The target is bacterial single-stranded DNA-binding protein.

Target sequence: MFHTVIVAGNIGRDPEMRYTPSGVPVTSFSVATSRQYSNAQGQPVKETIWFRITCWSKLAEFANTYLKKGTKIIVEGRLVPDPNTGGPRVFQRSDGTSGASFEINAATIRSIGSRSENTESGSTDFDTSDANEDDIPF

Starting binder sequence: QYNLYEMQAIVARAGDSPGGKAELRRFVEMVRARGLYASFSPEMQAFFRDMEALNREYEAEERQ

The predicted pose of the binder on its target:
């Protein structure tokens, strides 16, 4: 039995890389994906889902080197469940509201827009206004 | 029962929160207490040694 998930979205903050004691790199960051639809009253609604992305080894080095806040990416990987529930990790925000964290162990990551500019600038091929650091839940 | 993917997830969560650090500690202690290390593949054994070292680093940080 197996699963995979594919997420396209914007990075909320610059990726953070660290190393295990033996020197294996691991990079983590958050990605926002959104869709827009009309509700029963005909009003536009924007739905945003946040994912916590973790990647290892060469993919971790790639992410740390080339990805930054606002970069638009496609991630393919596996969900990381809460071991007690089989669902996403639940957490409390500072204002007392509950949030949930969908966690992905990434197998592949690609920049959307496919120009060297995405690894250097990102200002012309994607809209960083879809993600705000103050709105990042984790 | 365990695989490298699950062990990686434990390490990733340990970097994110104190609750994750506690999870890492419990896993390391359980593997040694239950004698599971010898049943791990060579790759998992190498990663588990990293998990042990990382746990020691986190414990040292908490005592400062």
């Amino acid at each position: 039995m197996f699963h995979t998930v594919i997420v396209a979205g914007n990075i909320g903050r610059d990726p953070e890389m660290r190393y295990t004691p033996s020197g294996v790199p691991v990079t983590s960051f958050s990605v926002a994906t959104s869709r827009q639809y009309s509700n029963a009253q005909g009003q536009p609604v924007k739905e945003t889902i946040w994912f916590r992305i973790t990647c290892w080894s060469k993919l971790a080095e790639f992410a740390n080197t080339y990805l930054k806040k606002g970069t638009k990416i496609i991630v393919e990987g596996r969900l990381v469940p809460d071991p007690n529930t089989g669902g996403p990790r639940v957490f409390q925000r500072s204002d007392g509201t509950s949030g949930a964290s969908f966690e992905i162990n990434a197998a592949t990551i690609r920049s959307i827009g496919s120009r060297s500019e995405n690894t250097e600038s990102g200002s012309t091929d994607f809209d960083t206004s879809d993600a705000n650091e103050d709105d990042i839940p984790f | 029962q365990y695989n490298l993917y699950e062990m990686q997830a434990i390490v990733a969560r340990a970097g994110d929160s104190p609750g994750g650090k506690a999870e890492l500690r419990r896993f390391v202690e359980m593997v040694r207490a239950r004698g599971l290390y010898a049943s791990f593949s060579p790759e998992m054994q190498a990663f588990f040694r990293d998990m042990e070292a990382l746990n020691r680093e986190y414990e040292a940080e908490e005592r400062q």

None of these binders has been made or assayed; structures and binding outcomes alike are computed.

## Candidate 1: L54D

With L54D, predicted binding goes down sharply from the starting design, which remains the reference. Leu54, in binder helix 3, rests against the target's Pro21, while the aspartate variant cannot be placed reliably on the target. A proline ring offers a carboxylate no hydrogen bond donor, so the likely cost is a nonpolar contact traded for an unpaired charge.

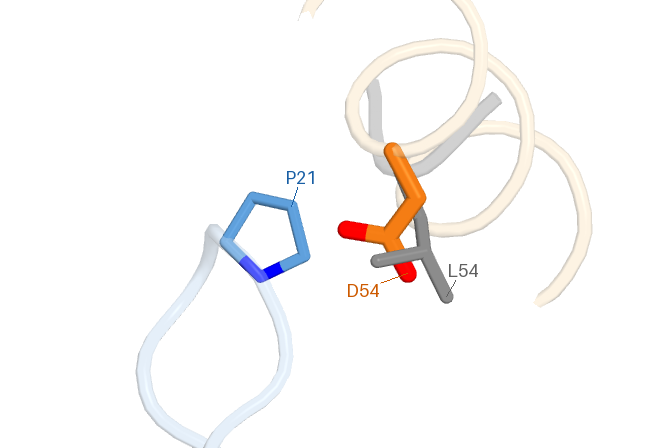
L54D overlaid on the reference pose beside target Pro21, with the old side chain gray, the new one orange and the target blue. Throughout, dashed lines are the polar contacts of just the one model drawn; the text follows the consensus of the predictions, so the two can differ.

## Candidate 2: D50E

The D50E variant is predicted to bind far less tightly than the reference and is set aside. Asp50 in binder helix 3 hydrogen bonds to the target's Thr20 and Ser22, including the Ser22 backbone. Glutamate keeps the charge but yields no dependable model of the complex. Its extra methylene probably carries the carboxylate past these closely spaced partners.

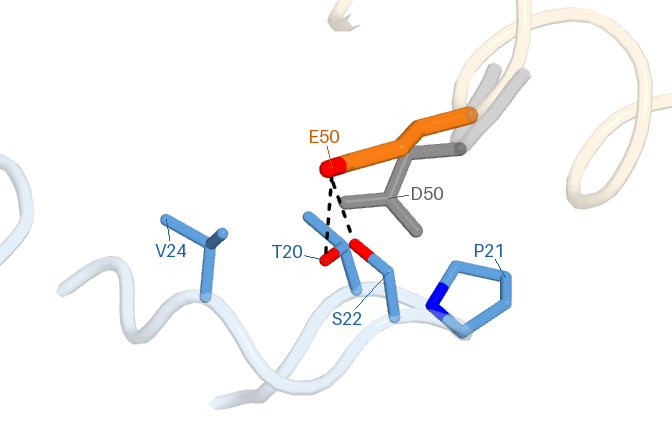
D50E with target residues Thr20, Pro21, Ser22 and Val24.

## Candidate 3: E6I

Following E6I, the modelled complex shows greatly improved binding. Glu6 in binder helix 1 has no lasting contact with the target, whereas Ile6 lies against Pro81 and Pro83 in a target loop. A branched hydrocarbon suits these nonpolar rings, and covering them plausibly accounts for the gain. This candidate becomes the reference.

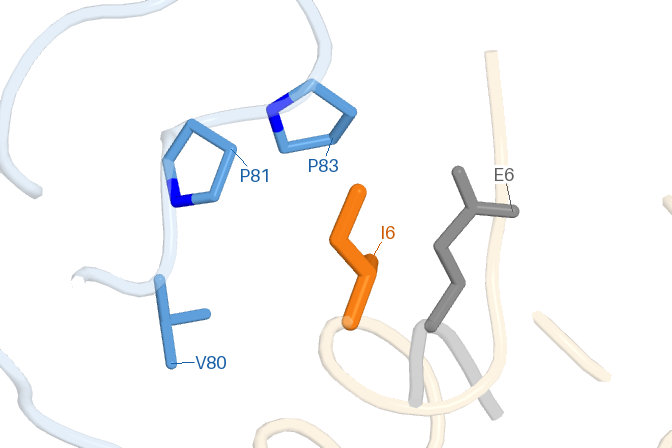
E6I with target residues Val80, Pro81 and Pro83.

## Candidate 4: E57Q

For the E57Q variant, the interface is predicted to bind much as before. Glu57 in binder helix 3 leans on the target's Pro21, and Gln57 only grazes it. Neither the charge nor this contact appears to contribute much, and the reference keeps Glu57.

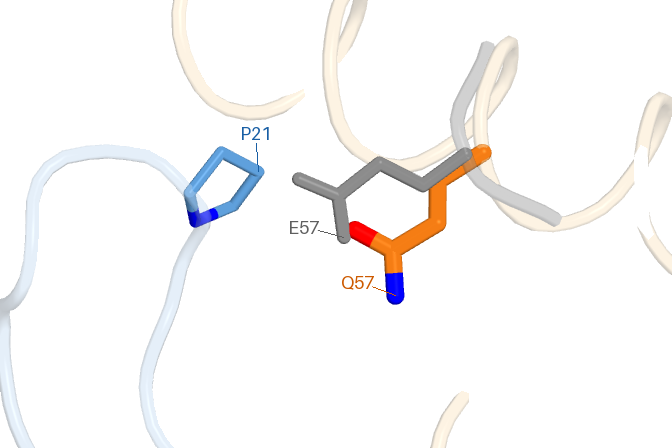
E57Q beside target Pro21.

## Candidate 5: D50N

After D50N, the computed affinity is much lower, so Asp50 stays. Asparagine is about the size of aspartate, yet no trustworthy bound arrangement emerges. The hydrogen bonds to the target's Thr20 and Ser22 may need a charged group with two accepting oxygens. Taken with D50E, this suggests that both length and charge matter here.

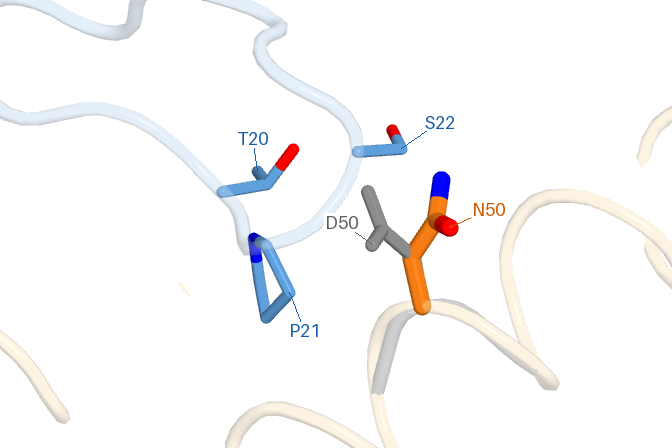
D50N overlaid on the reference pose, with target Thr20, Pro21 and Ser22.

## Candidate 6: Q8F

Predicted binding falls steeply with Q8F, and the substitution is dropped. Gln8 in binder helix 1 does two jobs, lying against the target's Trp56 and hydrogen bonding to its Asn105. The variant's placement is uncertain. A phenyl ring might seem a good partner for tryptophan, but it cannot make that hydrogen bond and may be too bulky for the space.

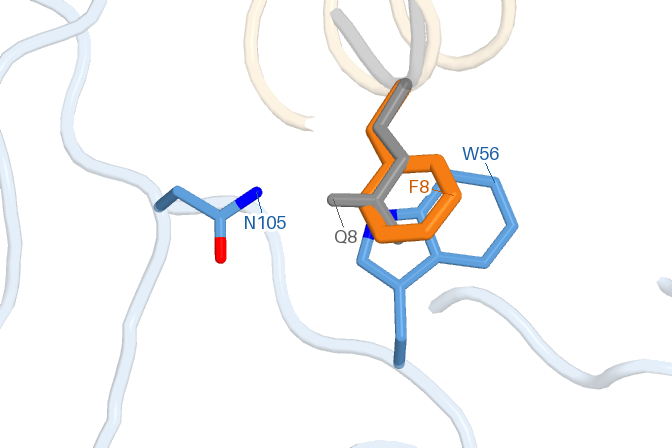
Q8F overlaid on the reference pose, with target Trp56 and Asn105.

## Candidate 7: D50E

The D50E variant, now built on the binder carrying Ile6, is expected to bind far more weakly than the reference. Again the aspartate's hydrogen bonds to target Thr20 and Ser22 give way to a complex that cannot be modelled with confidence. The added packing in helix 1 apparently cannot make up for this change in helix 3, and Asp50 is retained.

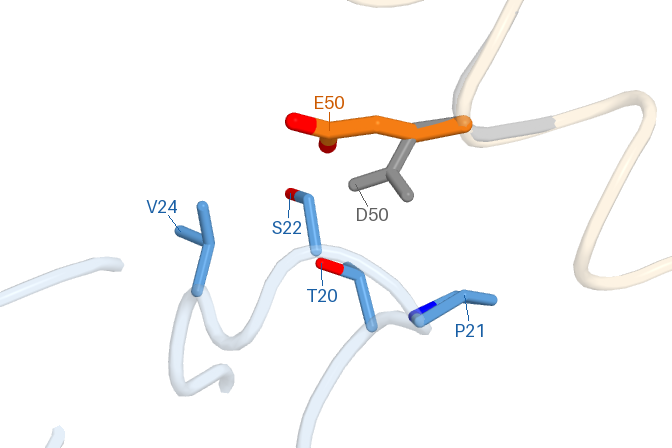
D50E overlaid on the reference pose, with target Thr20, Pro21, Ser22 and Val24.

## Candidate 8: A9V

Following A9V, computed binding is severely impaired. The methyl group of Ala9, in binder helix 1, sits against the target's Val80, and with valine the binder finds no convincing position. The helix probably lies too close to the target here to admit a branched side chain, and valine is also less favorable in helices. Ala9 stays.

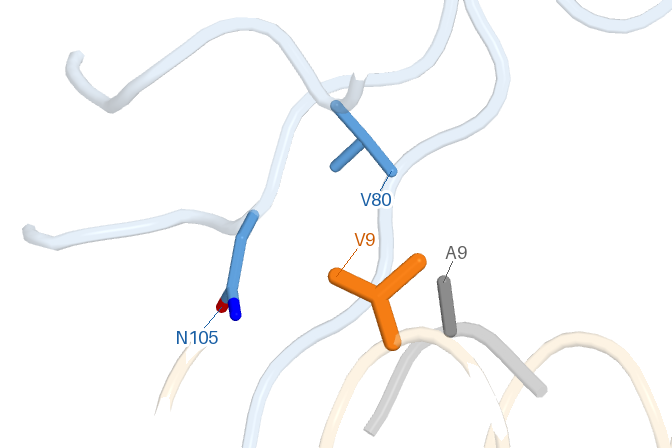
A9V with target residues Val80 and Asn105.

## Candidate 9: Y5R

For the Y5R variant, the modelled interface binds better. Tyr5 in binder helix 1 contacts the target's Arg78 and Asn105; Arg5 keeps both and also reaches its Val80. This brings a positive charge close to Arg78, which would ordinarily be unfavorable. One reading is that the extra packing by the long, flexible side chain outweighs the repulsion. The reference now carries E6I and Y5R.

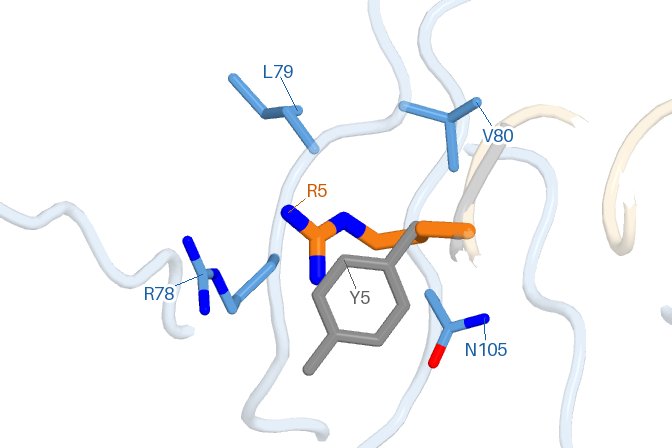
Y5R with target residues Arg78, Leu79, Val80 and Asn105.

## Candidate 10: I6H

After I6H, predicted affinity is far lower. Where the binder's Ile6 covers target Pro81 and Pro83, His6 only brushes Pro81. Like the original glutamate, the polar imidazole seems a poor match for the two rings, which supports nonpolar packing as this position's role. Ile6 is kept.

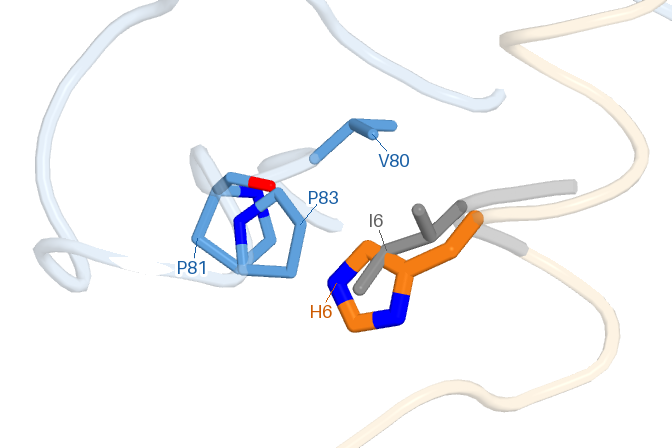
I6H with target residues Val80, Pro81 and Pro83.

## Candidate 11: F47W

With F47W, modelled binding drops a long way. Phe47 in binder helix 3 meets the target's Trp56, as do binder Gln8 and Val11. Tryptophan preserves the aromatic character but leaves the binding geometry unresolved, perhaps because the larger indole does not fit among these neighbors. The reference keeps Phe47.

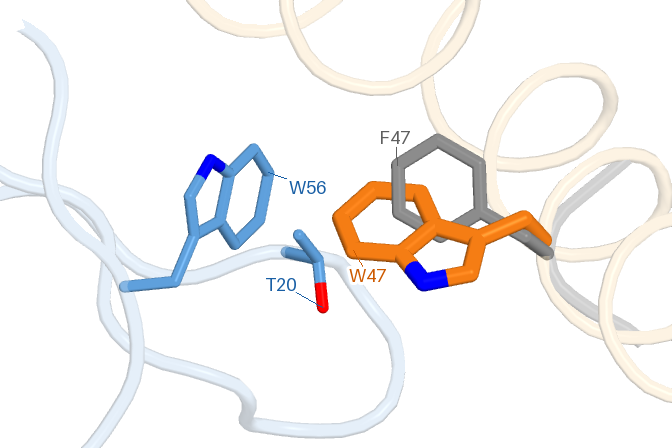
F47W overlaid on the reference pose, with target Thr20 and Trp56.

## Candidate 12: L54F

The L54F variant is computed to hold the target much less tightly than the reference and is not kept. The binder's Leu54 touches target Pro21, while the phenylalanine version has no well-defined bound position. Since both a small charged residue and a large aromatic one fare badly, the site seems to favor leucine's shape as well as its hydrophobicity.

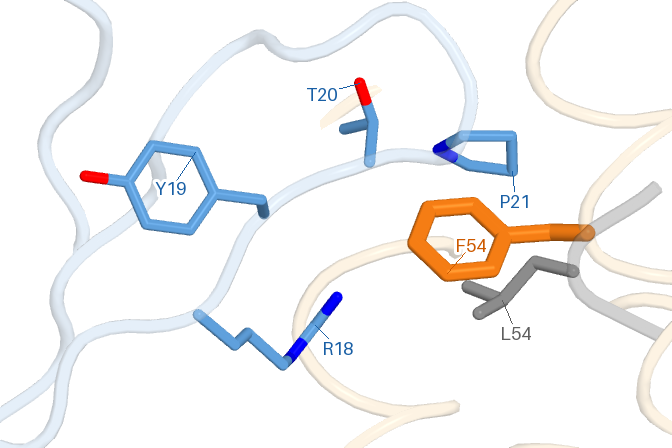
L54F with target residues Arg18, Tyr19, Thr20 and Pro21.

## Candidate 13: G15F

Following G15F, the complex shows improved predicted binding. Gly15 in binder helix 1 hardly reaches the target's Arg18, whereas Phe15 settles against both Arg18 and Val26. The hydrogen bond from the binder's Ala12 backbone to Arg18 is lost. An aromatic ring pairs well with arginine and valine side chains, and this new packing presumably more than repays the loss. G15F joins E6I and Y5R in the reference.

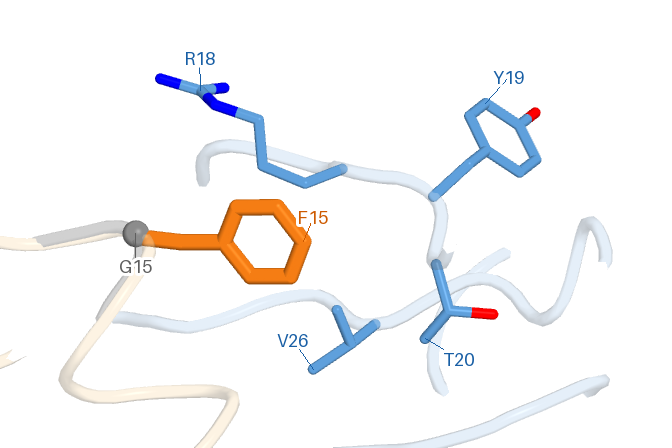
G15F with target residues Arg18, Tyr19, Thr20 and Val26.

## Candidate 14: I10M

For the I10M variant, computed binding is about the same. Although position 10 is in binder helix 1, neither isoleucine nor methionine makes a persistent contact with the target, which fits the neutral result. The substitution is not carried forward.

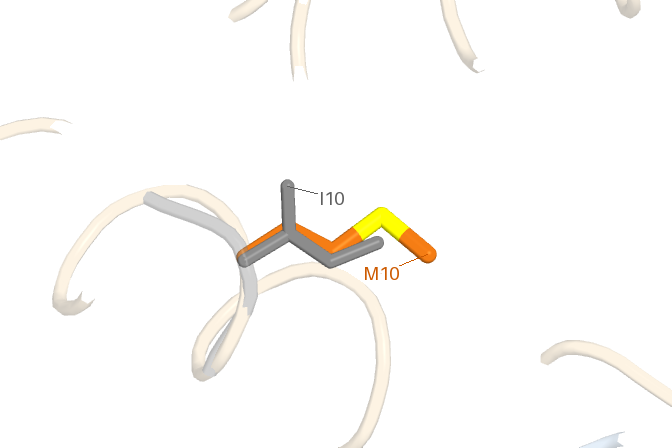
I10M, with no target residue near enough to be drawn.

## Candidate 15: E23W

After E23W, the expected affinity is much lower, and Glu23 stays. This residue in binder helix 2 forms a salt bridge with the target's Arg89; Trp23 lies against that arginine but cannot balance its charge. Elsewhere, binder Arg5 loses contact with target Val80, and binder Asp16 comes near the like-charged target Glu16. The missing salt bridge and these shifts may all contribute.

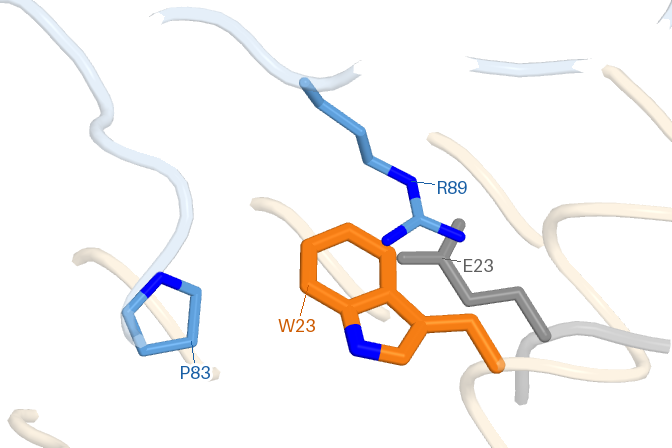
E23W with target residues Pro83 and Arg89.

## Candidate 16: A9I

Predicted binding goes down heavily with A9I. Ile9 keeps the alanine's contact with target Val80 and adds target Thr54, but binder Arg5 parts from Val80 and binder Ile6 from target Pro81. As with valine, bulk is the likely problem: the larger side chain gains a contact while apparently levering its neighbors away. Ala9 is retained.

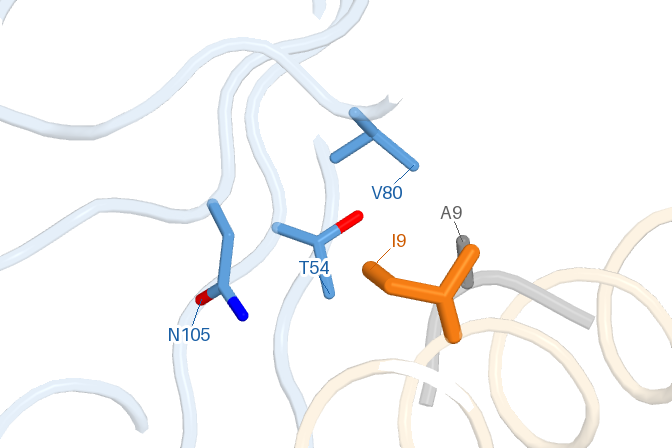
A9I with target residues Thr54, Val80 and Asn105.

## Candidate 17: Q1W

The Q1W variant is predicted to bind less tightly than the reference and is set aside. Gln1, in the loop at the binder's N terminus, touches target Pro83. Trp1 keeps that contact and adds a backbone-to-backbone hydrogen bond with it, so the local contacts do not explain the decline. Binder Asp16 again approaches target Glu16, a repulsion that may play a part.

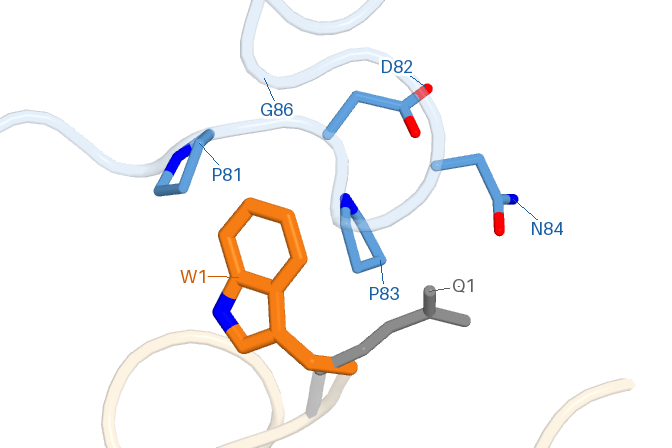
Q1W with target residues Pro81, Asp82, Pro83, Asn84 and Gly86.

## Final design

The best design in the series is candidate 13, which carries Y5R, E6I and G15F. It is predicted to bind far better than the starting binder, and its interface is modelled with confidence.

Final binder sequence: QYNLRIMQAIVARAFDSPGGKAELRRFVEMVRARGLYASFSPEMQAFFRDMEALNREYEAEERQ

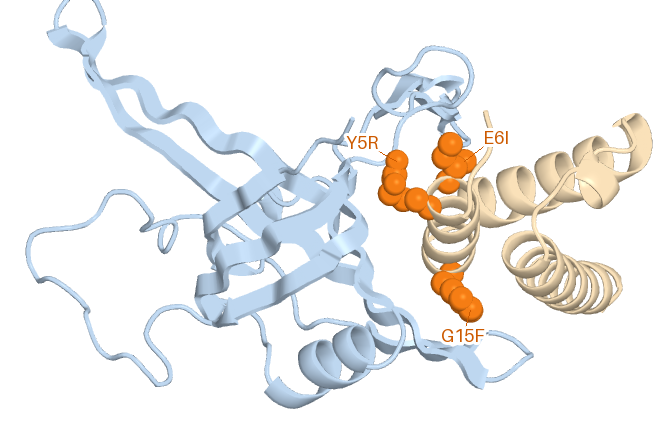
The whole final complex, with the target pale blue, the binder pale orange and the side chains from Y5R, E6I and G15F as orange spheres.

## What the target wants from a binder

Binder helix 1 supplies most of the modelled interface. The predictions favor an aliphatic Ile6 on target Pro81 and Pro83, an aromatic Phe15 on target Arg18 and Val26, and a long Arg5 spanning target Arg78, Val80 and Asn105. They also favor a small Ala9 against target Val80, and a Gln8 that can both lie on target Trp56 and hydrogen bond to Asn105.

In binder helix 3, the preferences appear narrow: Phe47 for target Trp56, the short carboxylate of Asp50 for target Thr20 and Ser22, and Leu54 for target Pro21. Helix 2 contributes an acidic Glu23 opposite target Arg89. Binder Arg13 and Asp16 form further salt bridges, to target Glu103 and Arg52 respectively, though no candidate tests their importance. Binder positions 10 and 57 each tolerate the one conservative substitution tried.

The predictions argue against adding bulk at binder positions 8, 9, 47 and 54, placing polar groups at 6 or 54, changing the length or charge of Asp50, and putting tryptophan at 1 or 23. Extra packing tends to be favored where target surface lies uncovered, and disfavored where a side chain already fits closely.